Improving a minibinder against a serine aminopeptidase S33 domain-containing protein, replacement by replacement

The target is a serine aminopeptidase S33 domain-containing protein from Pseudomonadota, and the sequence shown may be one domain of it.
Target sequence: MFEEILERFKILSINYSIFEGFEDLKKSFKNFPYNPDIILGWSLGGQISLRLIEDKIFSPKLLILIAPPFQMVKDEKIQAGMSIKTYNDFFQSLSKDLDATLKKFSVLSIMNDKNKAQIIKNLEISDENHQKLLIWLKELKDFSCFNLDFTNIPQTLFFTGAGDMVVHSSQSKYFAERIKDFELHNFDNCGHAPHFSDKELFNNILIKKLKYLNLF
Starting binder, a minibinder of 93 residues: SARFSFSNFEEAAEIVEEILDRLGEALRDKDKDEAKEAVSDILDVYAEALLRADDDEDLDPLNRKLQDFEDETGVDVFELGIAAFLGSDDDDN

Modelled complex:
Amino acid sequence: MFEEILERFKILSINYSIFEGFEDLKKSFKNFPYNPDIILGWSLGGQISLRLIEDKIFSPKLLILIAPPFQMVKDEKIQAGMSIKTYNDFFQSLSKDLDATLKKFSVLSIMNDKNKAQIIKNLEISDENHQKLLIWLKELKDFSCFNLDFTNIPQTLFFTGAGDMVVHSSQSKYFAERIKDFELHNFDNCGHAPHFSDKELFNNILIKKLKYLNLF
Amino acid sequence: SARFSFSNFEEAAEIVEEILDRLGEALRDKDKDEAKEAVSDILDVYAEALLRADDDEDLDPLNRKLQDFEDETGVDVFELGIAAFLGSDDDDN
Repeated sequence: MFEEILERFKILSINYSIFEGFEDLKKSFKNFPYNPDIILGWSLGGQISLRLIEDKIFSPKLLILIAPPFQMVKDEKIQAGMSIKTYNDFFQSLSKDLDATLKKFSVLSIMNDKNKAQIIKNLEISDENHQKLLIWLKELKDFSCFNLDFTNIPQTLFFTGAGDMVVHSSQSKYFAERIKDFELHNFDNCGHAPHFSDKELFNNILIKKLKYLNLF
Repeated sequence: SARFSFSNFEEAAEIVEEILDRLGEALRDKDKDEAKEAVSDILDVYAEALLRADDDEDLDPLNRKLQDFEDETGVDVFELGIAAFLGSDDDDN
């Protein structure tokens, strides 16, 4: 199923972790000669995708978001986030021992999932860059989708895992209030990676939507 | 480099069981720091096991130890880990 999608589309995969934060990534694509019909963003990648669309770097016909944080660190405006103390502890742990911290995070991100071994193979971080990952983690703390203008966000297919403890599924309501054409799919027994946990269901929903939009 | 060394999933489960004994004692003593450390060690062992697993059935030895602990104590180790390392500072768990 997932391979069927790969065979029918020209795919560009962007590894954000090779860039020194969002502005570096944006500069790299500012004069990119292609405008994708579809953008898929997972977690931080979903937040990056929204920012690129707001900045008019890309103007897709369909946005696919998987477990993106609306705002990673909780405050008065959003309670379903990580406390600042917990964020600081995670940042310090990552700074001191990347491998140990990523392993612990990987377990916690999939603990409520029915397909852990399959997911872990897809959660490996690029060997590229401890320092760039720290930059992105800091930007994840500092950024909030409360600061985005959603006027130009296209129809959006939105996926969450009901057991997601990295980005609580209730954060989807903040996106639903702001995205004009919003279709939510909340996967039972899935954590932070529903698209890897239940690939068949994910692909069936995606292909059905693409056919409806005459993009498949 | 791994913090815990094991040759197979049964050895990993034995290590988890020893750490679960530490966790049980810490919970009975209400020692939050020691409980947090024990949970962190369990997560480290489980992470190494996950990286070596071909499918979820390879984890059955570890999962049985965690389930036995939950059956005996009422404590879900992963929910405790979420509260301790990803969640709010509030003591809801």
The structures and the effects on binding described here all come from a structure prediction model; they are reasonable guesses, not measurements.

The first variant carries one replacement, L59->I, in helix 3 of the binder. Predicted effect on affinity, L59->I: strongly beneficial, so it becomes the incumbent. L59 has no steady contact with the target, and neither does I59. The only listed change at the interface is a loss, the hydrogen bond between the binder's D89 and the target's S83. The contacts therefore don't explain the gain. An effect inside the binder itself is possible, but nothing here shows it.

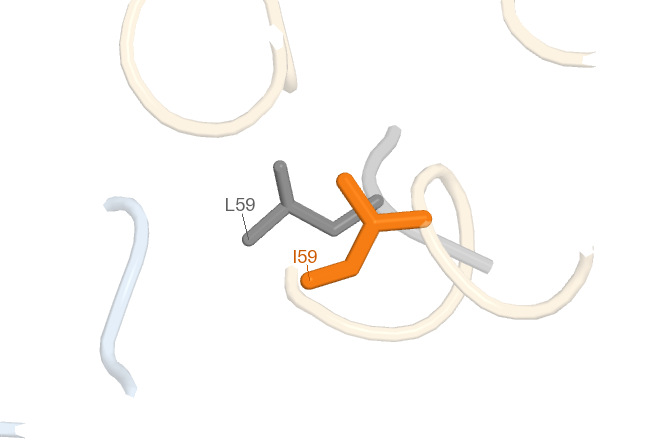
L59->I in close-up, with the old side chain in gray and the new one in orange; target residues would be blue, but none is close enough to be drawn. Each close-up shows one of several predicted models, with close polar atoms joined by dashes; only those that persist from model to model count as bonds in the text.

The next variant is E79->F/S88->N, with E79 in helix 4 and S88 in helix 5. The pair appears to impair binding to the target severely, by prediction, and the incumbent stays. Neither original residue has a steady contact with the target. The model gives no dependable placement for the variant, so its new contacts can't be read. One possible reason is that F79 puts a large, greasy ring where a charged residue was, but the two replacements are not separated.

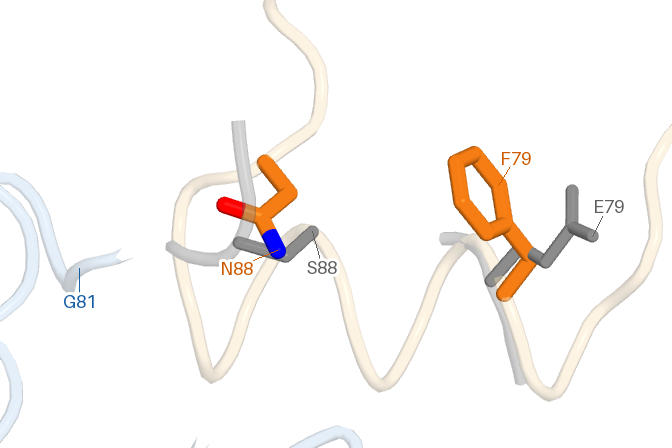
E79->F/S88->N, laid onto the earlier design's pose, with the target's G81.

Next comes S40->Q/L43->S, both in helix 2. Taken together, these replacements may well make the variant bind the target much less tightly than the incumbent, which is kept. In the incumbent, S40 only grazes the target's K104, while L43 packs against K104, V107 and L108. The variant's own pose is too uncertain to interpret. A likely factor is that serine is small and polar, and so a poor substitute for leucine beside V107 and L108, though S40->Q could also contribute.

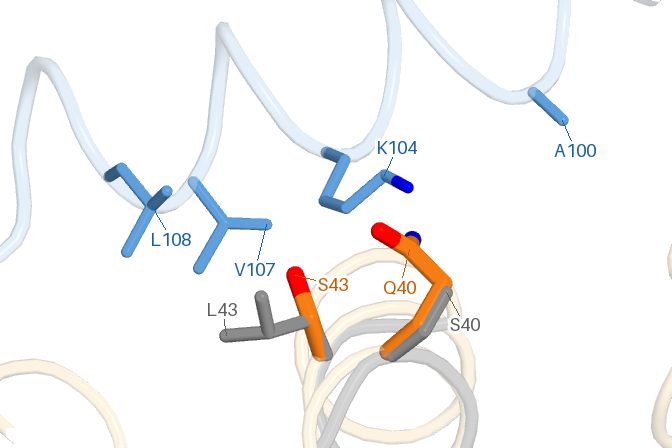
S40->Q/L43->S, laid onto the earlier design's pose, near the target's A100, K104, V107 and L108.

The variant A47->G/L51->E also changes helix 2. In our computational screen, it was predicted to leave binding about unchanged, and the incumbent is retained. A47 packs against the target's K103, whereas G47 makes only light contact with K103, V107 and I120. L51 packs against I120; E51 keeps that contact and adds a salt bridge with K103. The new charge pairing may offset the packing lost at position 47, which would fit the level result.

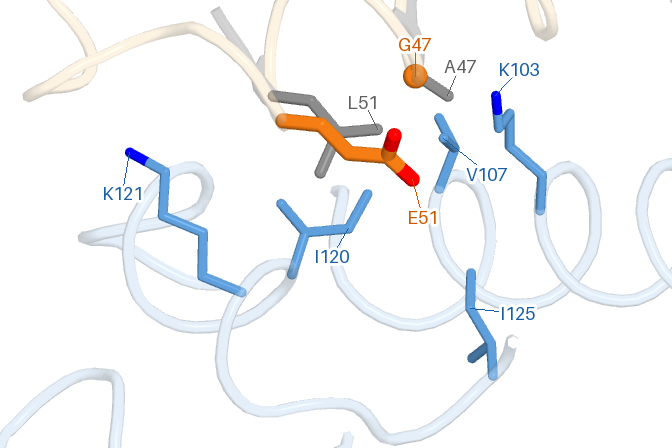
A47->G/L51->E near the target's K103, V107, I120, K121 and I125.

L43->D is a single replacement in helix 2. Predicted effect on affinity, L43->D: strongly detrimental, and the incumbent stands. Leucine here packs against the target's K104, V107 and L108, and with aspartate the model no longer settles on a trustworthy pose. K104 could in principle attract a negative charge, but that evidently doesn't compensate in the prediction. The probable reason is that aspartate offers no greasy surface to V107 and L108.

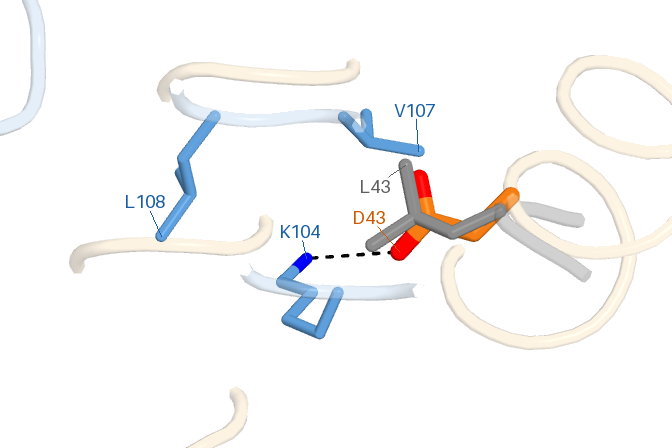
L43->D near the target's K104, V107 and L108.

F78->I is a single replacement in helix 4. It appears to impair binding to the target, by a plain rather than a large margin in the prediction, and it is not carried forward. F78 packs against the target's V107 and M111. I78 still packs against M111 but loses V107. Isoleucine is also greasy, so the likely shortfall is size: it is smaller than phenylalanine and covers less of the target.

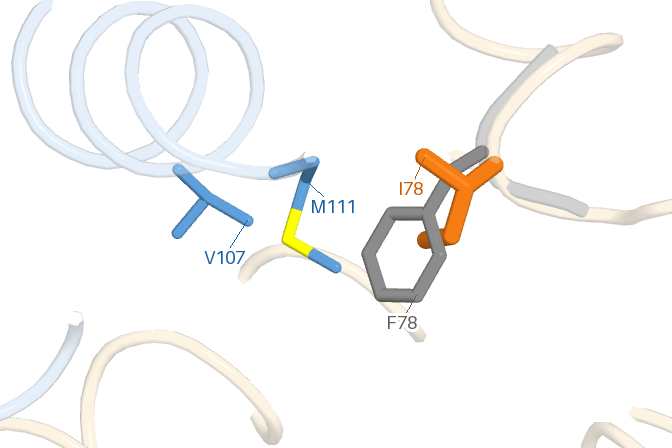
F78->I near the target's V107 and M111.

The next variant combines L50->I/D56->L/G87->T/D89->G, in helix 2, helix 3, a loop and helix 5 respectively. Taken together, they may well make it bind the target far less tightly than the incumbent, which remains in place. L50 packs against the target's K116, A117 and I120. The side chain of D56 hydrogen-bonds to the backbone of N115, K116 and A117. G87 lies lightly against S83 and T86, and D89 has no steady contact. The variant's contacts can't be trusted. Leucine cannot make the hydrogen bonds of D56, a plausible part of the loss, but no single replacement can be blamed.

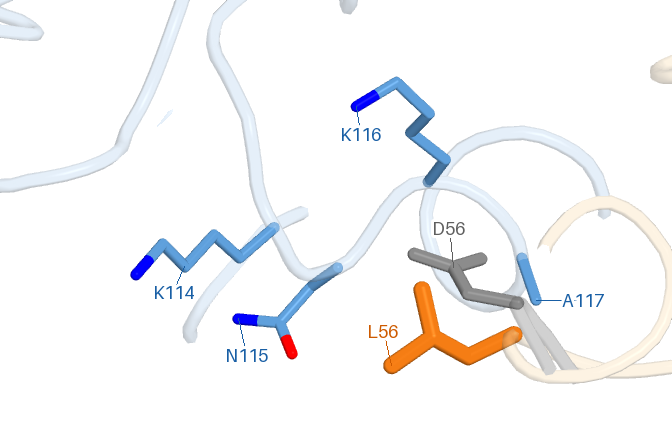
D56->L near the target's K114, N115, K116 and A117.

A53->Y/D55->F/D56->L/D90->N changes two loop residues, one in helix 3 and one in helix 5. In our computational screen, this variant was predicted to weaken binding greatly, and the incumbent is kept. The backbone of A53 hydrogen-bonds to the target's K121, D55 touches A117 lightly, D56 holds the backbone of N115, K116 and A117, and D90 sits loosely near K74. No reliable new pose emerges. D56->L again removes a hydrogen-bonding side chain, which may matter, but three other changes accompany it.

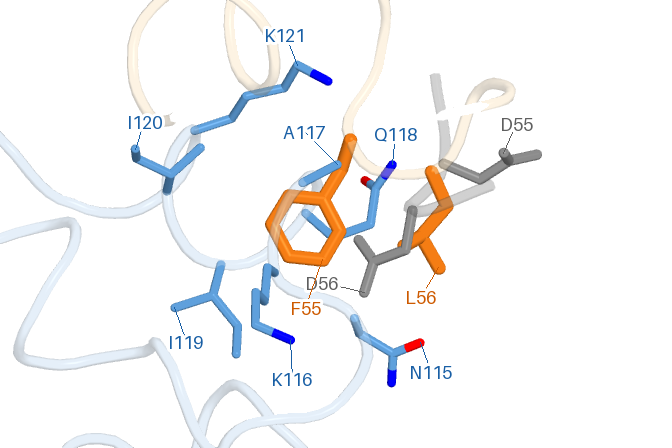
D55->F/D56->L, laid onto the earlier design's pose, near the target's N115, K116, A117, Q118, I119, I120 and K121.

Next is A53->I/F78->L/E79->K/D90->T, with A53 in a loop, F78 and E79 in helix 4 and D90 in helix 5. Predicted effect on affinity: strongly detrimental, with no change of incumbent. Before the change, A53 makes its backbone hydrogen bond to the target's K121, F78 packs against V107 and M111, E79 has no steady contact and D90 is loosely near K74. Afterward, the model offers no pose worth reading. Swapping the ring at 78 for a smaller side chain may contribute, as F78->I alone was also predicted to weaken binding.

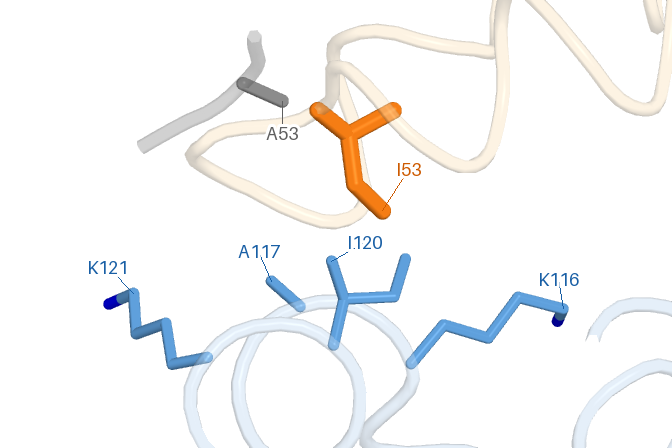
A53->I near the target's K116, A117, I120 and K121.

Y46->L is a single replacement in helix 2. It appears to impair binding to the target severely, by prediction, and the incumbent holds. Y46 packs against the target's V107; with leucine, the placement of the binder becomes unclear. Leucine is greasy enough to sit beside valine, so greasiness alone seems insufficient here. The loss of the aromatic ring, or of its hydroxyl group, is the likely cause.

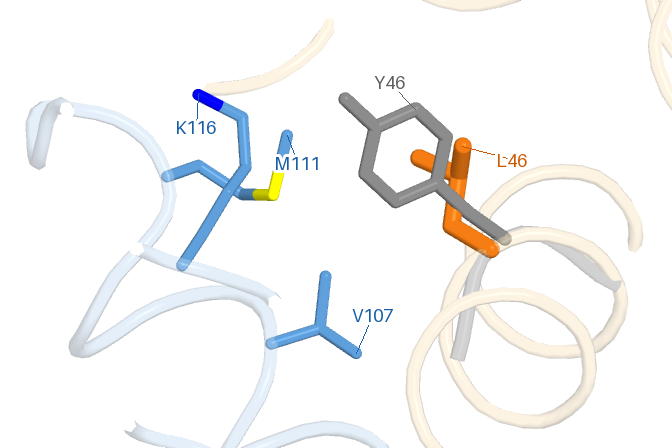
Y46->L near the target's V107, M111 and K116.

D44->L/S88->R changes helix 2 and helix 5. Taken together, these replacements may well make the variant bind the target much more tightly than the incumbent, and it takes over that role. D44 only grazes the target's K103, whereas L44 packs against A100, K103 and K104. S88 has no steady contact, while R88 lightly touches H168. Elsewhere, E48 now packs against K103 and L51 against E124, while F85 loses K104. The added greasy contact at 44 is a reasonable explanation, but the two replacements were not tested apart.

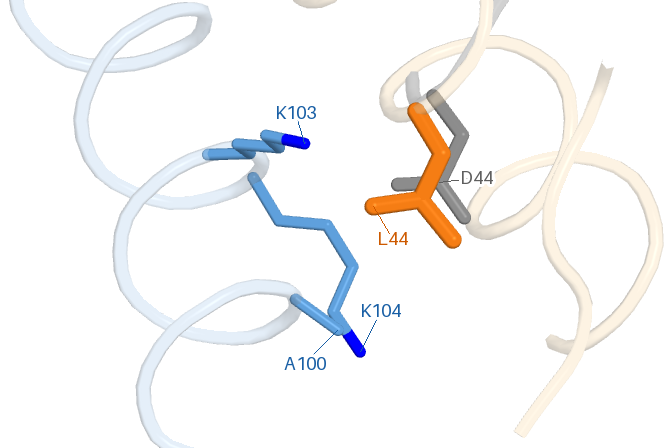
D44->L near the target's A100, K103 and K104.

The next variant is Y46->W/A47->E/G81->P/L86->Y, two replacements in helix 2 and two in helix 4. In our computational screen, it was predicted to weaken binding greatly, and the incumbent stays. Y46 packs against the target's V107, A47 against K103, and L86 against F105 and L108; G81 lightly touches L108. The variant has no dependable pose. Proline generally disrupts helices, so G81->P is a plausible contributor, though not an isolated one.

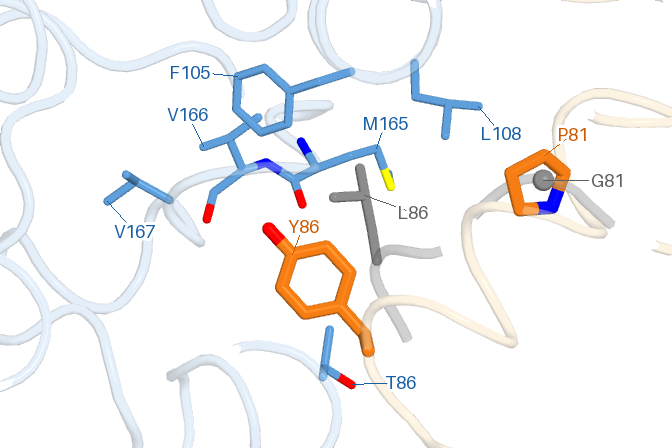
G81->P/L86->Y, laid onto the earlier design's pose, near the target's T86, F105, L108, M165, V166 and V167.

K30->G/E37->A/E57->D/I82->A spans a loop, helix 2, helix 3 and helix 4. Predicted effect on affinity: beneficial, by a plain margin, and this variant becomes the incumbent. Positions 30, 37 and 57 have no steady target contact before or after. I82 packs against the target's M111 and M165, while A82 only lightly touches L108, M111 and M165. In exchange, E79 packs against M111 and the side chain of R88 hydrogen-bonds to the backbone of M165, though E48 packs less closely on K103. The smaller alanine may make room for these contacts, but the four changes came together.

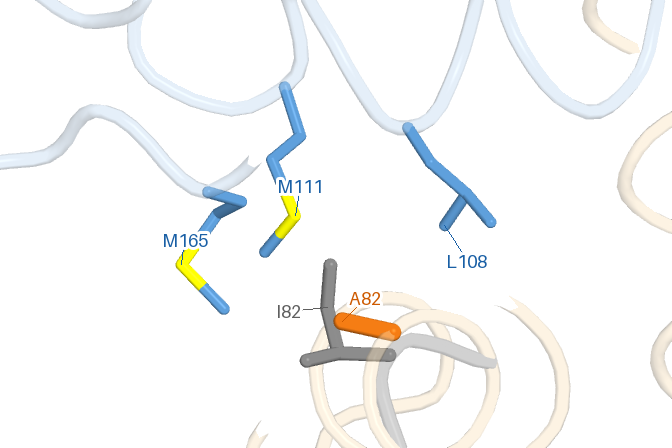
I82->A near the target's L108, M111 and M165.

Next is Y46->F/A47->P/L86->I/G87->T, covering helix 2, helix 4 and the loop after it. The set appears to impair binding to the target severely, by prediction, and the incumbent is unchanged. Y46 packs against the target's V107, A47 against K103, and L86 against F105, L108 and M165; G87 lightly touches T86. The variant's contacts are too uncertain to use. Proline at 47, within helix 2, probably disturbs that helix, but its share of the loss is unknown.

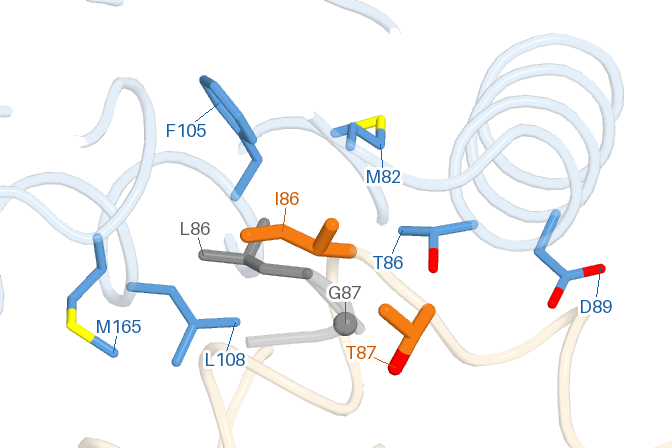
L86->I/G87->T, laid onto the earlier design's pose, near the target's M82, T86, D89, F105, L108 and M165.

S1->H/E48->Q/L51->D/R88->N changes a loop residue, two in helix 2 and one in helix 5. Taken together, they may well make the variant bind the target less tightly than the incumbent, which is kept. S1 hydrogen-bonds to the target's D97, but H1 only brushes D97 and D99. Q48 loses the salt bridge with K103. L51 packs against I120, K121 and E124, while D51 sits near E124 with the same charge. N88 gives up R88's contacts with M165 for light ones with K74 and S83. E79 also loses M111, although A82 now packs against M165 and G87's backbone bonds to T86. Less favorable charge placement probably matters, at positions that can't be ranked.

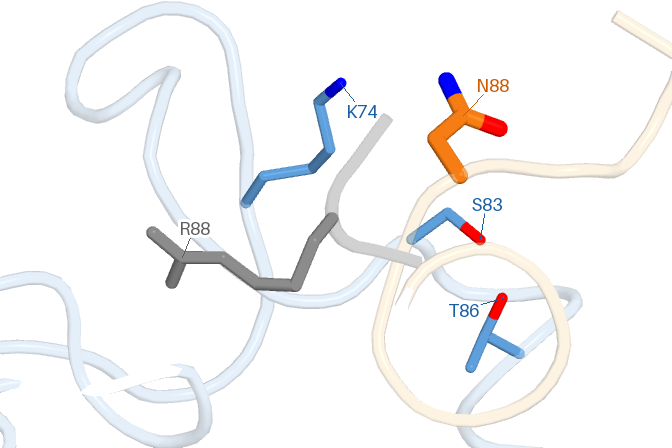
R88->N near the target's K74, S83 and T86, with the old binder laid onto the new pose.

The variant L51->P/F78->Y/L86->V/D91->G changes helix 2, helix 4 twice and helix 5. In our computational screen, it was predicted to weaken binding greatly, leaving the incumbent in place. P51 only skims the target's I120 and K121 and loses E124. Y78 keeps M111 but not V107, and V86 keeps L108 but not F105 or M165. Position 91 touches nothing steadily in either form. K36 gains a salt bridge with the target's D89, and D54 a backbone hydrogen bond to Q118, but L44 loses K103, L50 loses A117, and D56 loses its bond to the backbone of N115. Reduced greasy contact is the likely theme, shared among several replacements.

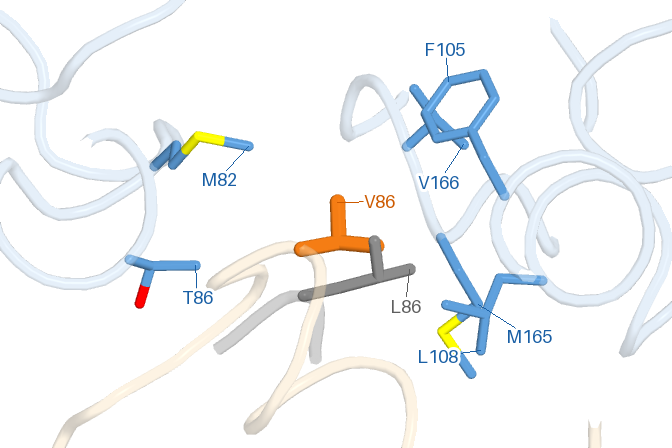
L86->V near the target's M82, T86, F105, L108, M165 and V166.

E48->S/L50->K changes two residues of helix 2. Predicted effect on affinity: strongly detrimental, so the incumbent stays. E48 forms a salt bridge with the target's K103, and L50 packs against K116, A117 and I120. The variant can't be placed reliably. Serine has no charge to pair with K103, and lysine brings a positive charge toward K116; either could hurt, and the pair doesn't tell them apart.

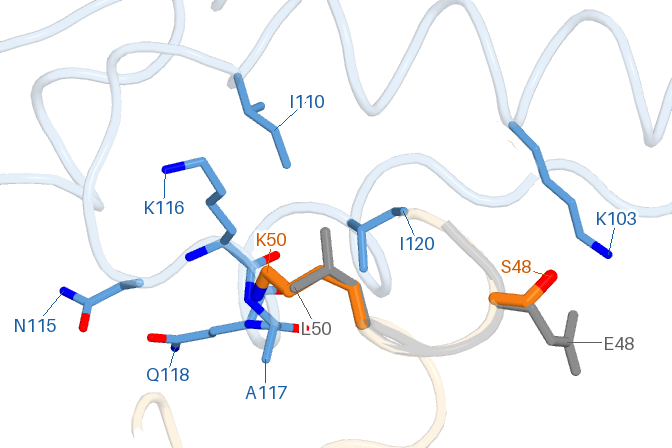
E48->S/L50->K, laid onto the earlier design's pose, near the target's K103, I110, N115, K116, A117, Q118 and I120.

S1->P/L50->Y/D55->T/L86->Q touches two loop residues, helix 2 and helix 4. This set appears to impair binding to the target severely, by prediction, and is not carried forward. P1 loses S1's hydrogen bond to the target's D97. Y50 keeps K116, A117 and I120 and adds I110, while T55 still touches A117 lightly. Q86 exchanges packing against F105, L108 and M165 for hydrogen bonds, one between its backbone and that of S83 and one from its side chain to the backbone of M165. A82 also packs against M165 and A84's backbone bonds to T86, but K36 nears the like-charged K85, L44 loses K103, D56 loses N115, and F78 loses V107. Putting a polar side chain at 86 may be costly, though the contacts don't isolate it.

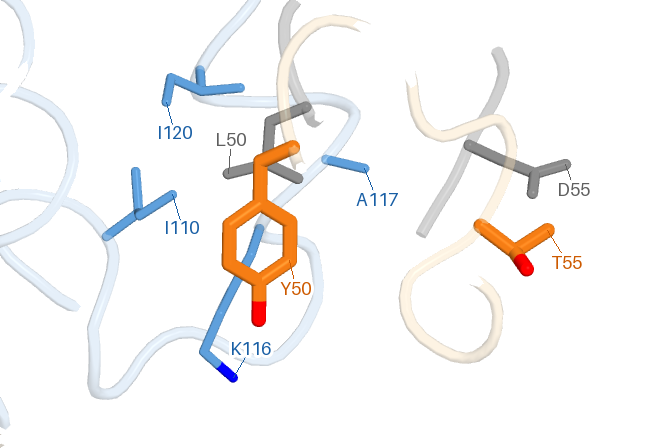
L50->Y/D55->T near the target's I110, K116, A117 and I120.

The overall best design is therefore the incumbent that carries L59->I, D44->L/S88->R and K30->G/E37->A/E57->D/I82->A. It is predicted to bind far better than the starting binder.
Final binder: SARFSFSNFEEAAEIVEEILDRLGEALRDGDKDEAKAAVSDILLVYAEALLRADDDDDIDPLNRKLQDFEDETGVDVFELGAAAFLGRDDDDN

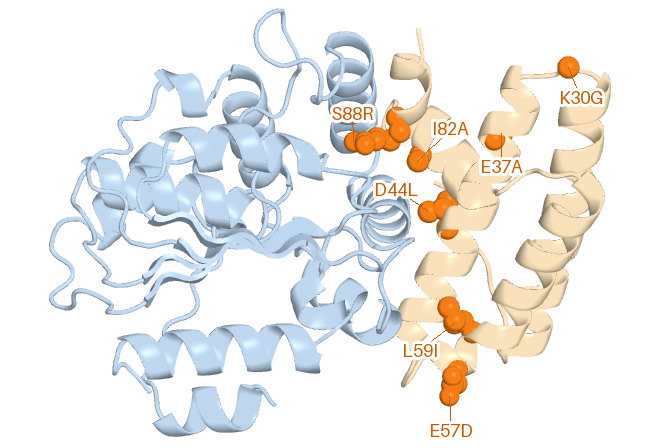
The whole final complex, with the target in pale blue, the binder in pale orange and the side chains that differ from the start as orange spheres.

What this target wants, according to the predictions, is a greasy face on helices 2 and 4 of the binder, framed by a few well-placed polar groups. The clearest evidence comes from single replacements. Position 43 favors leucine against the target's K104, V107 and L108, and aspartate there is strongly disfavored. Position 46 favors tyrosine over leucine beside V107. Position 78 favors phenylalanine, which reaches both V107 and M111, over the smaller isoleucine.

Other lessons are less certain because changes came in groups. The predictions favor leucine at 44 against A100, K103 and K104, at 50 against K116, A117 and I120, and at 86 against F105, L108 and M165. Position 51 is more tolerant: glutamate was level alongside A47->G, while aspartate and proline appeared only in weaker groups. Polar roles worth keeping are E48 facing K103, D56 holding the backbone of N115, K116 and A117, and R88 reaching the backbone of M165. Alanine at 82 came with a gain, but so did three other changes.

The predictions advise against polar groups in the greasy face, against positive charge near the target's lysines, and against proline within the helices, the last two seen only in combinations. Finally, L59->I improved the prediction strongly without touching the target, so positions away from the interface deserve attention too.